# Reworking a nanobody against UPF0235 protein DCQ77_11960

The starting design is a nanobody that meets its target, the betaproteobacterial UPF0235 protein DCQ77_11960, mainly through its CDR3 loop. Every structure and every effect on binding described here is a computer prediction, and none has been measured.

Target: MQFEPEQARILLYVQPGASSSEIVGLHDGALKLRVAAAAVDGKANTMVCHLIADAFALPRRCVKITVGAKSRRKTIIITPLDGEAAQKLEEMGKRYDKSS

Starting nanobody: QVQLQESGGGLVQAGGSLRLSCAASGHTSSIYAMGWFRQAPGKEREFVGAIRLYGDFTSYADSVKDRFTISRDNAKNTVYLEMNNLKPEDTAVYYCAASASVIFVPSRQGTYNYWGQGTQVTVSS

Residues are numbered sequentially along each chain, not by an antibody scheme. The binder's V102 and F104 form backbone hydrogen bonds with a target strand at L11 and R9. Its I103 and V105 lie against a target helix around L89, while its R108 forms a salt bridge with target E6. From the side, Y32 in CDR1 rests on target L11, G29 and K98, and R52 in CDR2 sits near the like-charged target R9.

Each trial makes replacements in the parent sequence, the best design so far, and is compared with it.

1. What does F57Y + S59N + Q109K + G110V do? In the binder, F57 rests on target Q7 and R9, S59 has no steady contact, Q109 grazes target E90, and G110 hydrogen-bonds to E90 through its backbone. The modelled interface deteriorates, and no reliable pose emerges. A branched valine may fit poorly where glycine meets the helix, but any of the four could be responsible.

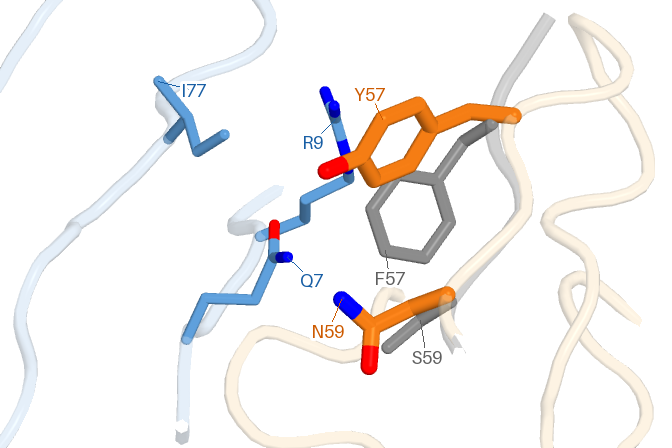
F57Y + S59N laid onto the parent's pose near target Q7, R9 and I77, with old side chains gray, new ones orange and target residues blue. These views use one predicted model apiece and draw its polar contacts as dashes; the text goes by what most predictions agree on, which may be fewer bonds.

2. How does S29Q + F57S + V102M + R108K fare? Binder S29 brushes target K98, and F57 lies on Q7 and R9. V102 nestles among target L26, G29, A30 and L31, while R108 links target E6 to the helix. Here the modelled interface deteriorates. The nanobody docks differently, with M102 against target A8, A86 and L89, S57 bonded to E90, and K108 without a steady partner. Methionine may be too long for the valine's niche.

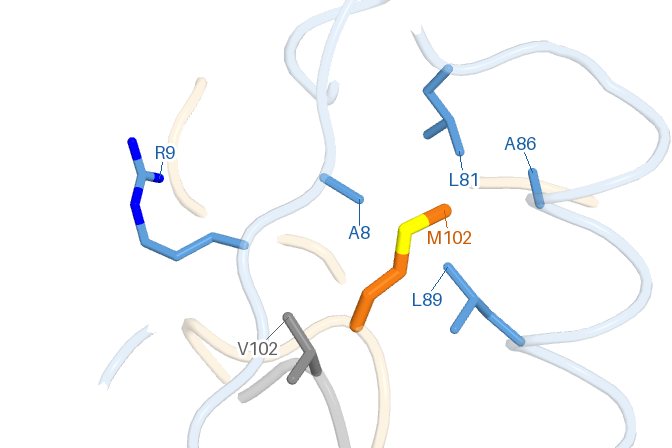
V102M near target A8, R9, A86 and L89, with the old binder laid onto the new pose.

3. What comes of G55E + A100T? Binder G55 makes no steady contact, and A100 shares a backbone hydrogen bond with target K98. The modelled interface improves greatly, and both replacements enter the parent sequence. Neither new residue holds a steady target contact, so direct contacts do not explain the gain. Elsewhere, binder Y32 settles on target R9, R52 bonds to Q7, and I103 reaches the target's F56, which may reflect a better seating of the loops.

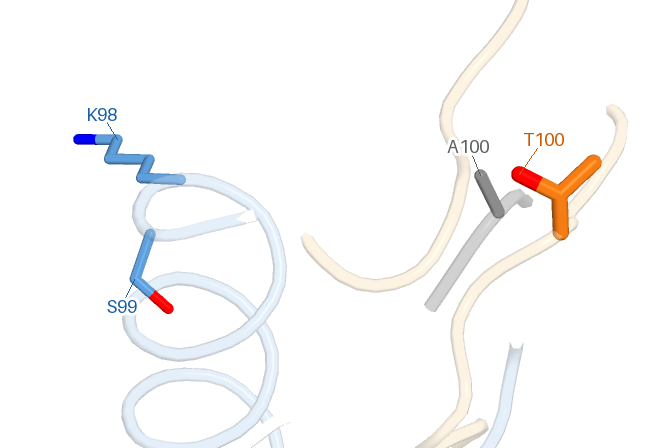
A100T beside target K98 and S99.

4. What about S59G + I103R + P106A + R108T? Binder S59 has no steady partner, whereas I103 sits among target I10, F56, L89, M92 and G93. P106 touches target E6, and R108 now pairs with E90 while lying along A86 and Q87. The modelled interface deteriorates sharply, leaving no dependable pose. Putting a charge into a greasy pocket is probably costly, as is losing a salt bridge, though the effects cannot be separated.

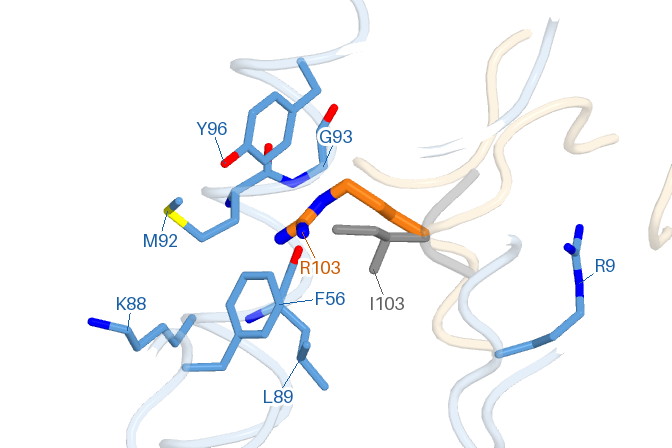
I103R laid onto the parent's pose, among target residues including F56, L89, M92 and Y96.

5. Where does F104Y + G110I lead? Both binder residues use their backbones, F104 to bond with target R9 and G110 with target E90. With this pair, the modelled interface deteriorates. Y104 keeps its bond, but I110 loses hold of E90, and the pose shifts, taking binder R52 and F57 off target Q7. Bulk at position 110 is the likelier cause.

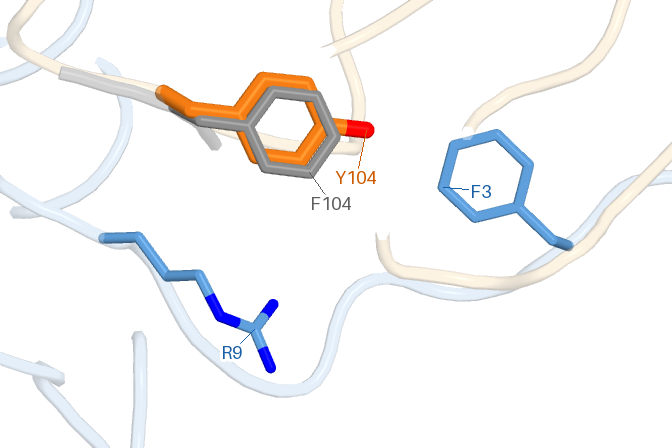
F104Y with target F3 and R9.

6. What happens with R52D + F57S + G110S + T111S? Binder R52 bonds to target Q7 and lies against R9, F57 touches Q7, and G110 and T111 both meet target E90. The result is a modelled interface that deteriorates. Binder S110 and S111 each bond to E90, but the pose slides and V105 leaves target L89. D52 only grazes target R9, perhaps because aspartate is too short to pair with it here.

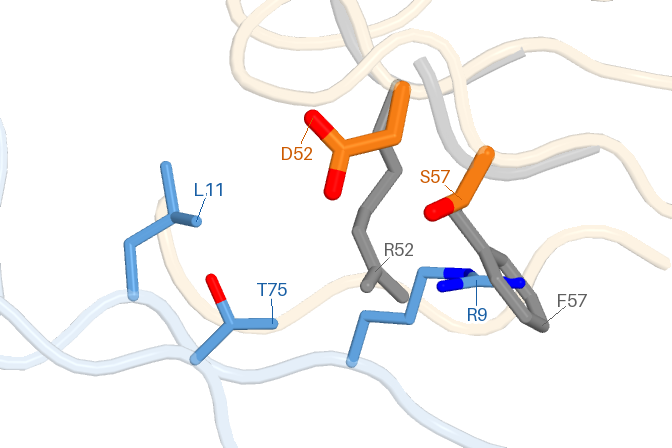
R52D + F57S near target R9, L11 and T75, with the old binder laid onto the new pose.

7. What is the effect of S101N + R108F? Binder S101 hydrogen-bonds to target D97, and R108 runs along the helix to its salt bridge with target E90. The modelled interface deteriorates severely, and the nanobody cannot be placed with confidence. Phenylalanine offers bulk but no positive charge, which probably suits the acidic surroundings poorly.

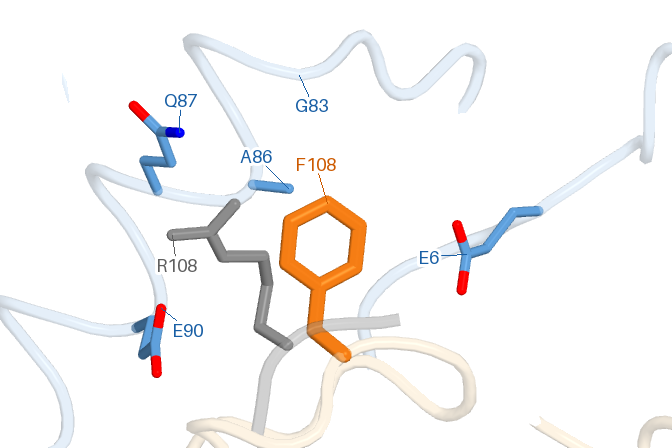
R108F amid target E6, G83, A86, Q87 and E90.

8. How does the target take I103V + S107E? Binder I103 occupies the hydrophobic pocket, and S107 bonds to target E6 through both backbone and side chain. By a wide margin, the modelled interface deteriorates. The shorter V103 no longer reaches target M92, E107 puts a negative charge beside E6, and the pose shifts. Looser packing and repulsion plausibly both contribute.

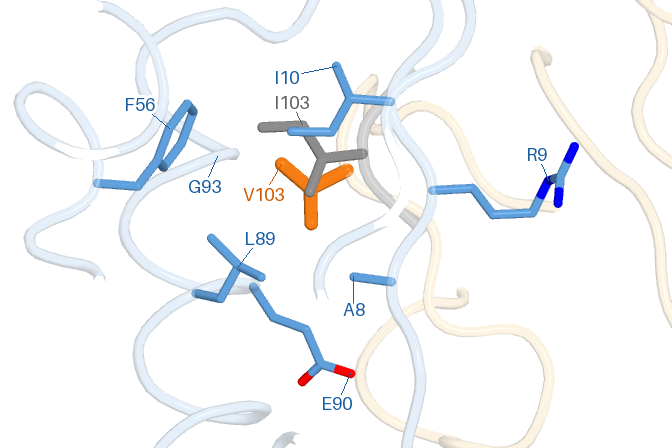
I103V with target residues including I10, F56, L89 and G93.

9. What follows from P106H + R108K? Binder P106 leans on target E6, and R108 spans A86, Q87 and E90. The modelled interface deteriorates markedly, with no trustworthy pose. Lysine keeps the charge but lacks arginine's broad hydrogen-bonding tip, and removing proline may loosen the loop. Either could account for the loss.

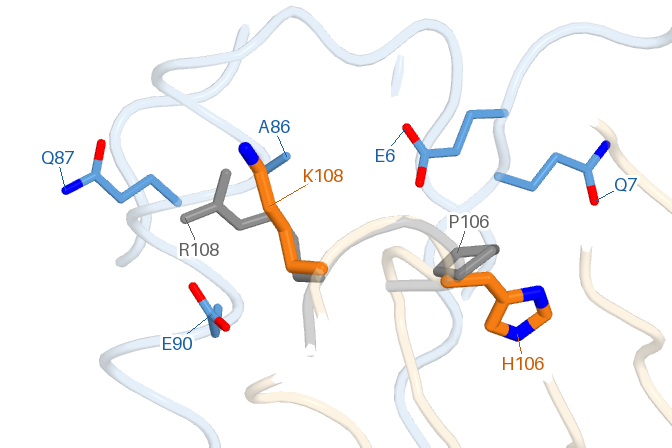
P106H + R108K laid onto the parent's pose near target E6, A86, Q87 and E90.

10. And S101N + S107Y? Binder S101 and S107 hydrogen-bond to target D97 and E6, respectively. On this trial the modelled interface deteriorates. N101 merely touches D97, and Y107 lies against target E6 and A86, so packing has displaced polar bonds. Since a pose survives with N101, R108F looks the likelier cause of the collapse in trial 7.

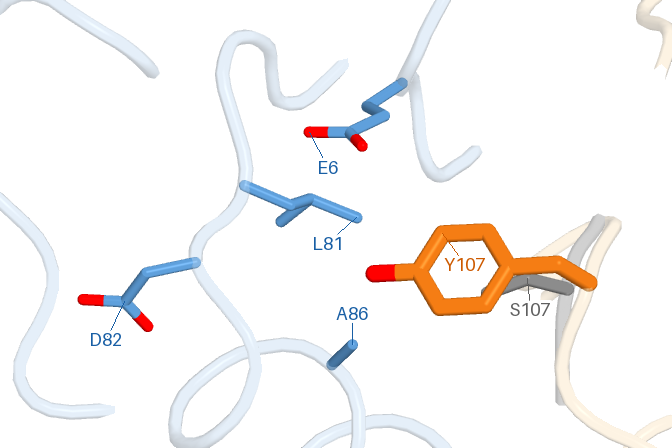
S107Y beside target E6, L81, D82 and A86.

11. What does F57Q + V105Q bring? Binder F57 touches target Q7, and V105 sits against target A86 and L89. The modelled interface deteriorates heavily, and no credible pose is found. Glutamine's polar amide is probably a poor match for the nonpolar patch under position 105.

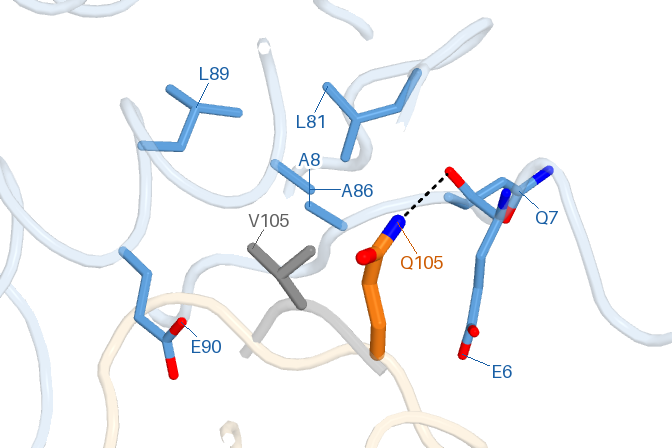
V105Q among target residues including A8, L81, A86 and L89.

12. How does F57S + V105I compare? These replacements alter the same binder contacts, F57 with target Q7 and V105 with A86 and L89. Against the parent sequence, the modelled interface deteriorates. S57 has no steady partner, while I105 extends to target E6, A8 and L81. However, binder I103 loses target F56 and P106 loses E6, so the larger side chain may be nudging its neighbours out of place.

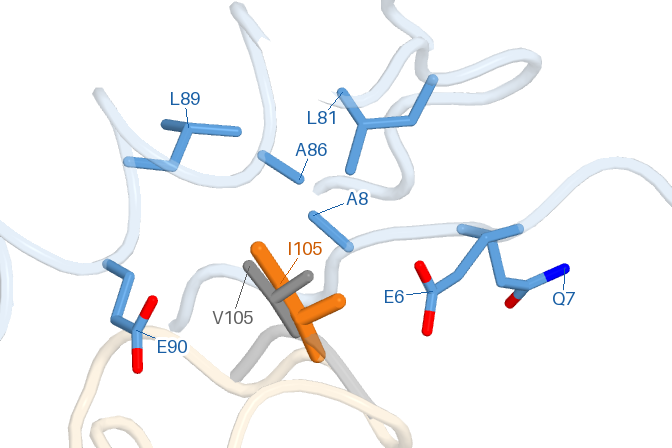
V105I with target residues including E6, A8, L81, A86 and L89.

13. What changes with F57R + S59D? In the binder's CDR2, F57 rests on target Q7 and S59 has no lasting contact. The modelled interface deteriorates substantially. Neither new residue engages the target, and the binder loses the contacts of Y32 with target R9, R52 with Q7, and V105 with A86. Arginine may be unwelcome near target R9, but the contacts offer no direct explanation.

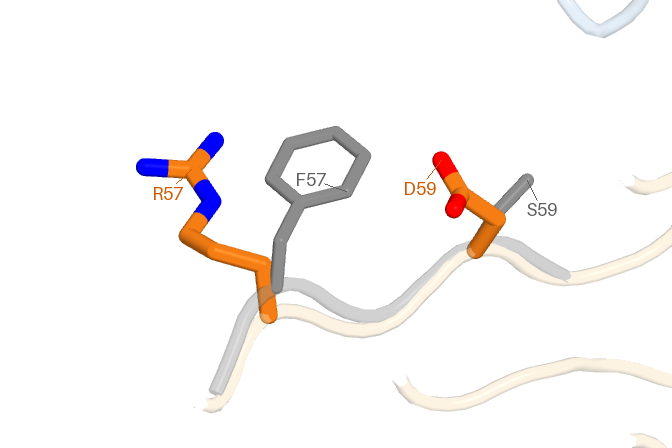
F57R + S59D, with the old binder laid onto the new pose and no target residue close enough to draw.

14. How does F57W + V105T turn out? Binder F57 starts on target Q7, and V105 on target A86 and L89. The modelled interface deteriorates a great deal. W57 lies on target R9, T105 trades its helix contacts for A8, and binder S107 loses its backbone bond to E6. Threonine has roughly valine's shape, so its hydroxyl may be the trouble, although the tryptophan could share the blame.

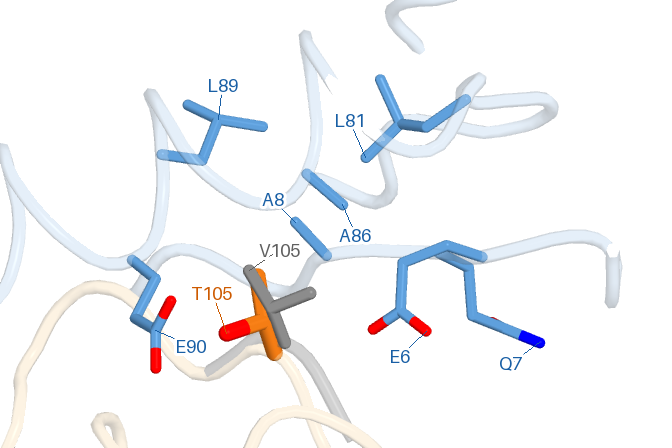
V105T near target residues including A8, A86 and L89.

15. What results from G110F + N113D? Binder G110 bonds to target E90 through its backbone, and N113 just brushes target D97. The modelled interface deteriorates steeply, without a convincing pose. A ring at 110 probably crowds the helix, and an aspartate at 113 may be repelled by D97.

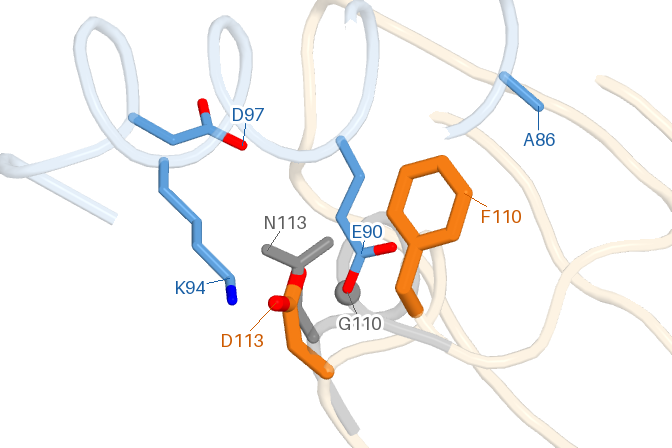
G110F + N113D facing target A86, E90, K94 and D97.

16. Where does S59H + S101P + P106V + G110K leave things? Binder S59 has no steady contact, while S101, P106 and G110 meet target D97, E6 and E90, respectively. Across these four replacements, the modelled interface deteriorates drastically and the pose becomes uncertain. Proline cannot supply serine's hydrogen bond, and the CDR3 replacements together may distort the loop.

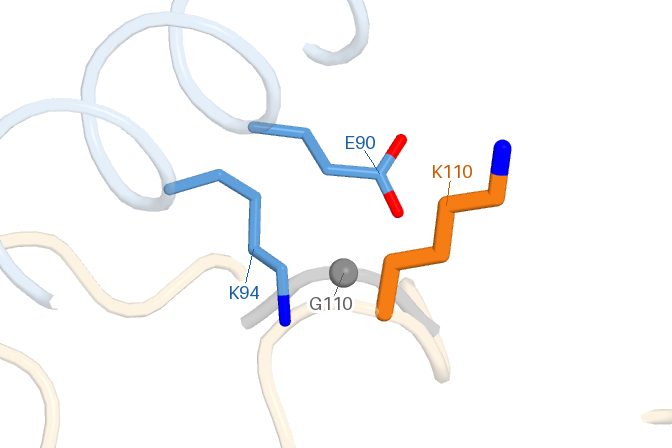
G110K next to target E90 and K94.

17. What does Y32D + R52E + Y54R + F57S do? Binder Y32 and R52 both lie against target R9, R52 and F57 contact Q7, and Y54 has no steady partner. The modelled interface improves, and all four replacements are carried forward. Binder D32 forms a salt bridge with target K98, and E52 forms one with R9. R54 rests on target L11, despite the nearby positive K98, and S57 makes no steady contact. Matching acids to the target's bases is the likely benefit, though no replacement is tested alone.

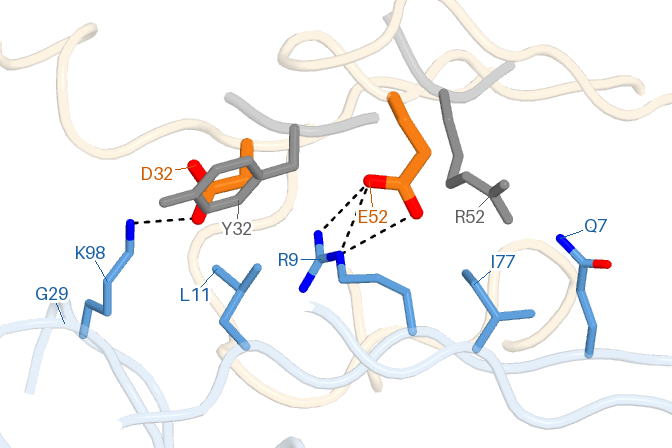
Y32D + R52E with target residues including Q7, R9, L11 and K98.

18. What comes of D32E + F104N? Binder D32 pairs with target K98, while F104 lies against target R9 and bonds to its backbone. With these two, the modelled interface improves, and both are kept. The longer E32 holds the salt bridge and also rests on target L11 and K98. N104 retains the backbone bond, binder E55 gains a salt bridge with R9, and S101 and I103 reach target Y96. Extra reach at 32 may help, and removing the ring may open R9 to E55.

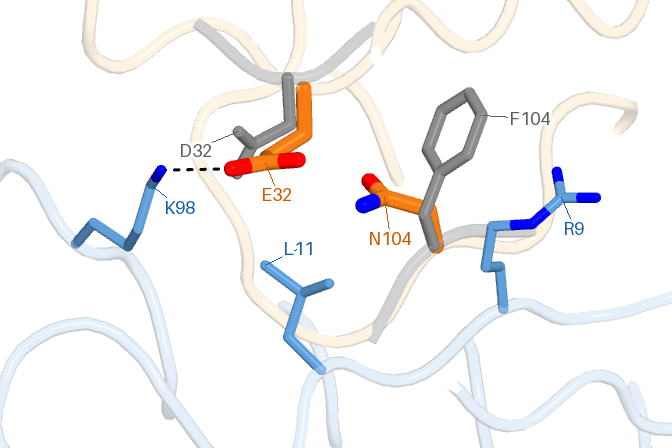
D32E + F104N with target R9, L11 and K98.

The design from trial 18 is the best overall. It carries Y32E + R52E + Y54R + G55E + F57S + A100T + F104N, and its confidently modelled interface is predicted to be far better than the starting one.

Final nanobody: QVQLQESGGGLVQAGGSLRLSCAASGHTSSIEAMGWFRQAPGKEREFVGAIELREDSTSYADSVKDRFTISRDNAKNTVYLEMNNLKPEDTAVYYCAASTSVINVPSRQGTYNYWGQGTQVTVSS

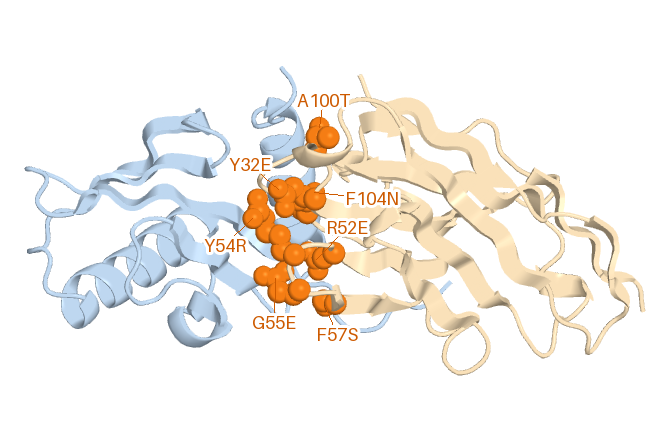
The whole final complex, with the target pale blue, the binder pale orange and the side chains that differ from the start as orange spheres.

So what does this target want? The predictions favor a CDR3 that pairs its backbone with target L11 and R9 through binder positions 102 and 104, the latter needing no aromatic ring. They favor compact hydrophobic side chains at the core: V102 against target L26, A30 and L31, I103 in the pocket of I10, L89 and M92, and V105 on L89. Facing the acidic target E6 and E90, they favor keeping binder P106, S107, R108 and G110. On the other side, T100 and S101 bond to the target's tail around Y96 to S99.

Around that core, the predictions favor opposite charges, with binder glutamates at 52 and 55 for target R9 and at 32 for target K98. The things to avoid appear to be polar or resized side chains in the hydrophobic core, bulk at 110, loss of the arginine at 108, and acids facing target E6 or D97. Because every trial combines replacements, these single-position preferences remain inferences.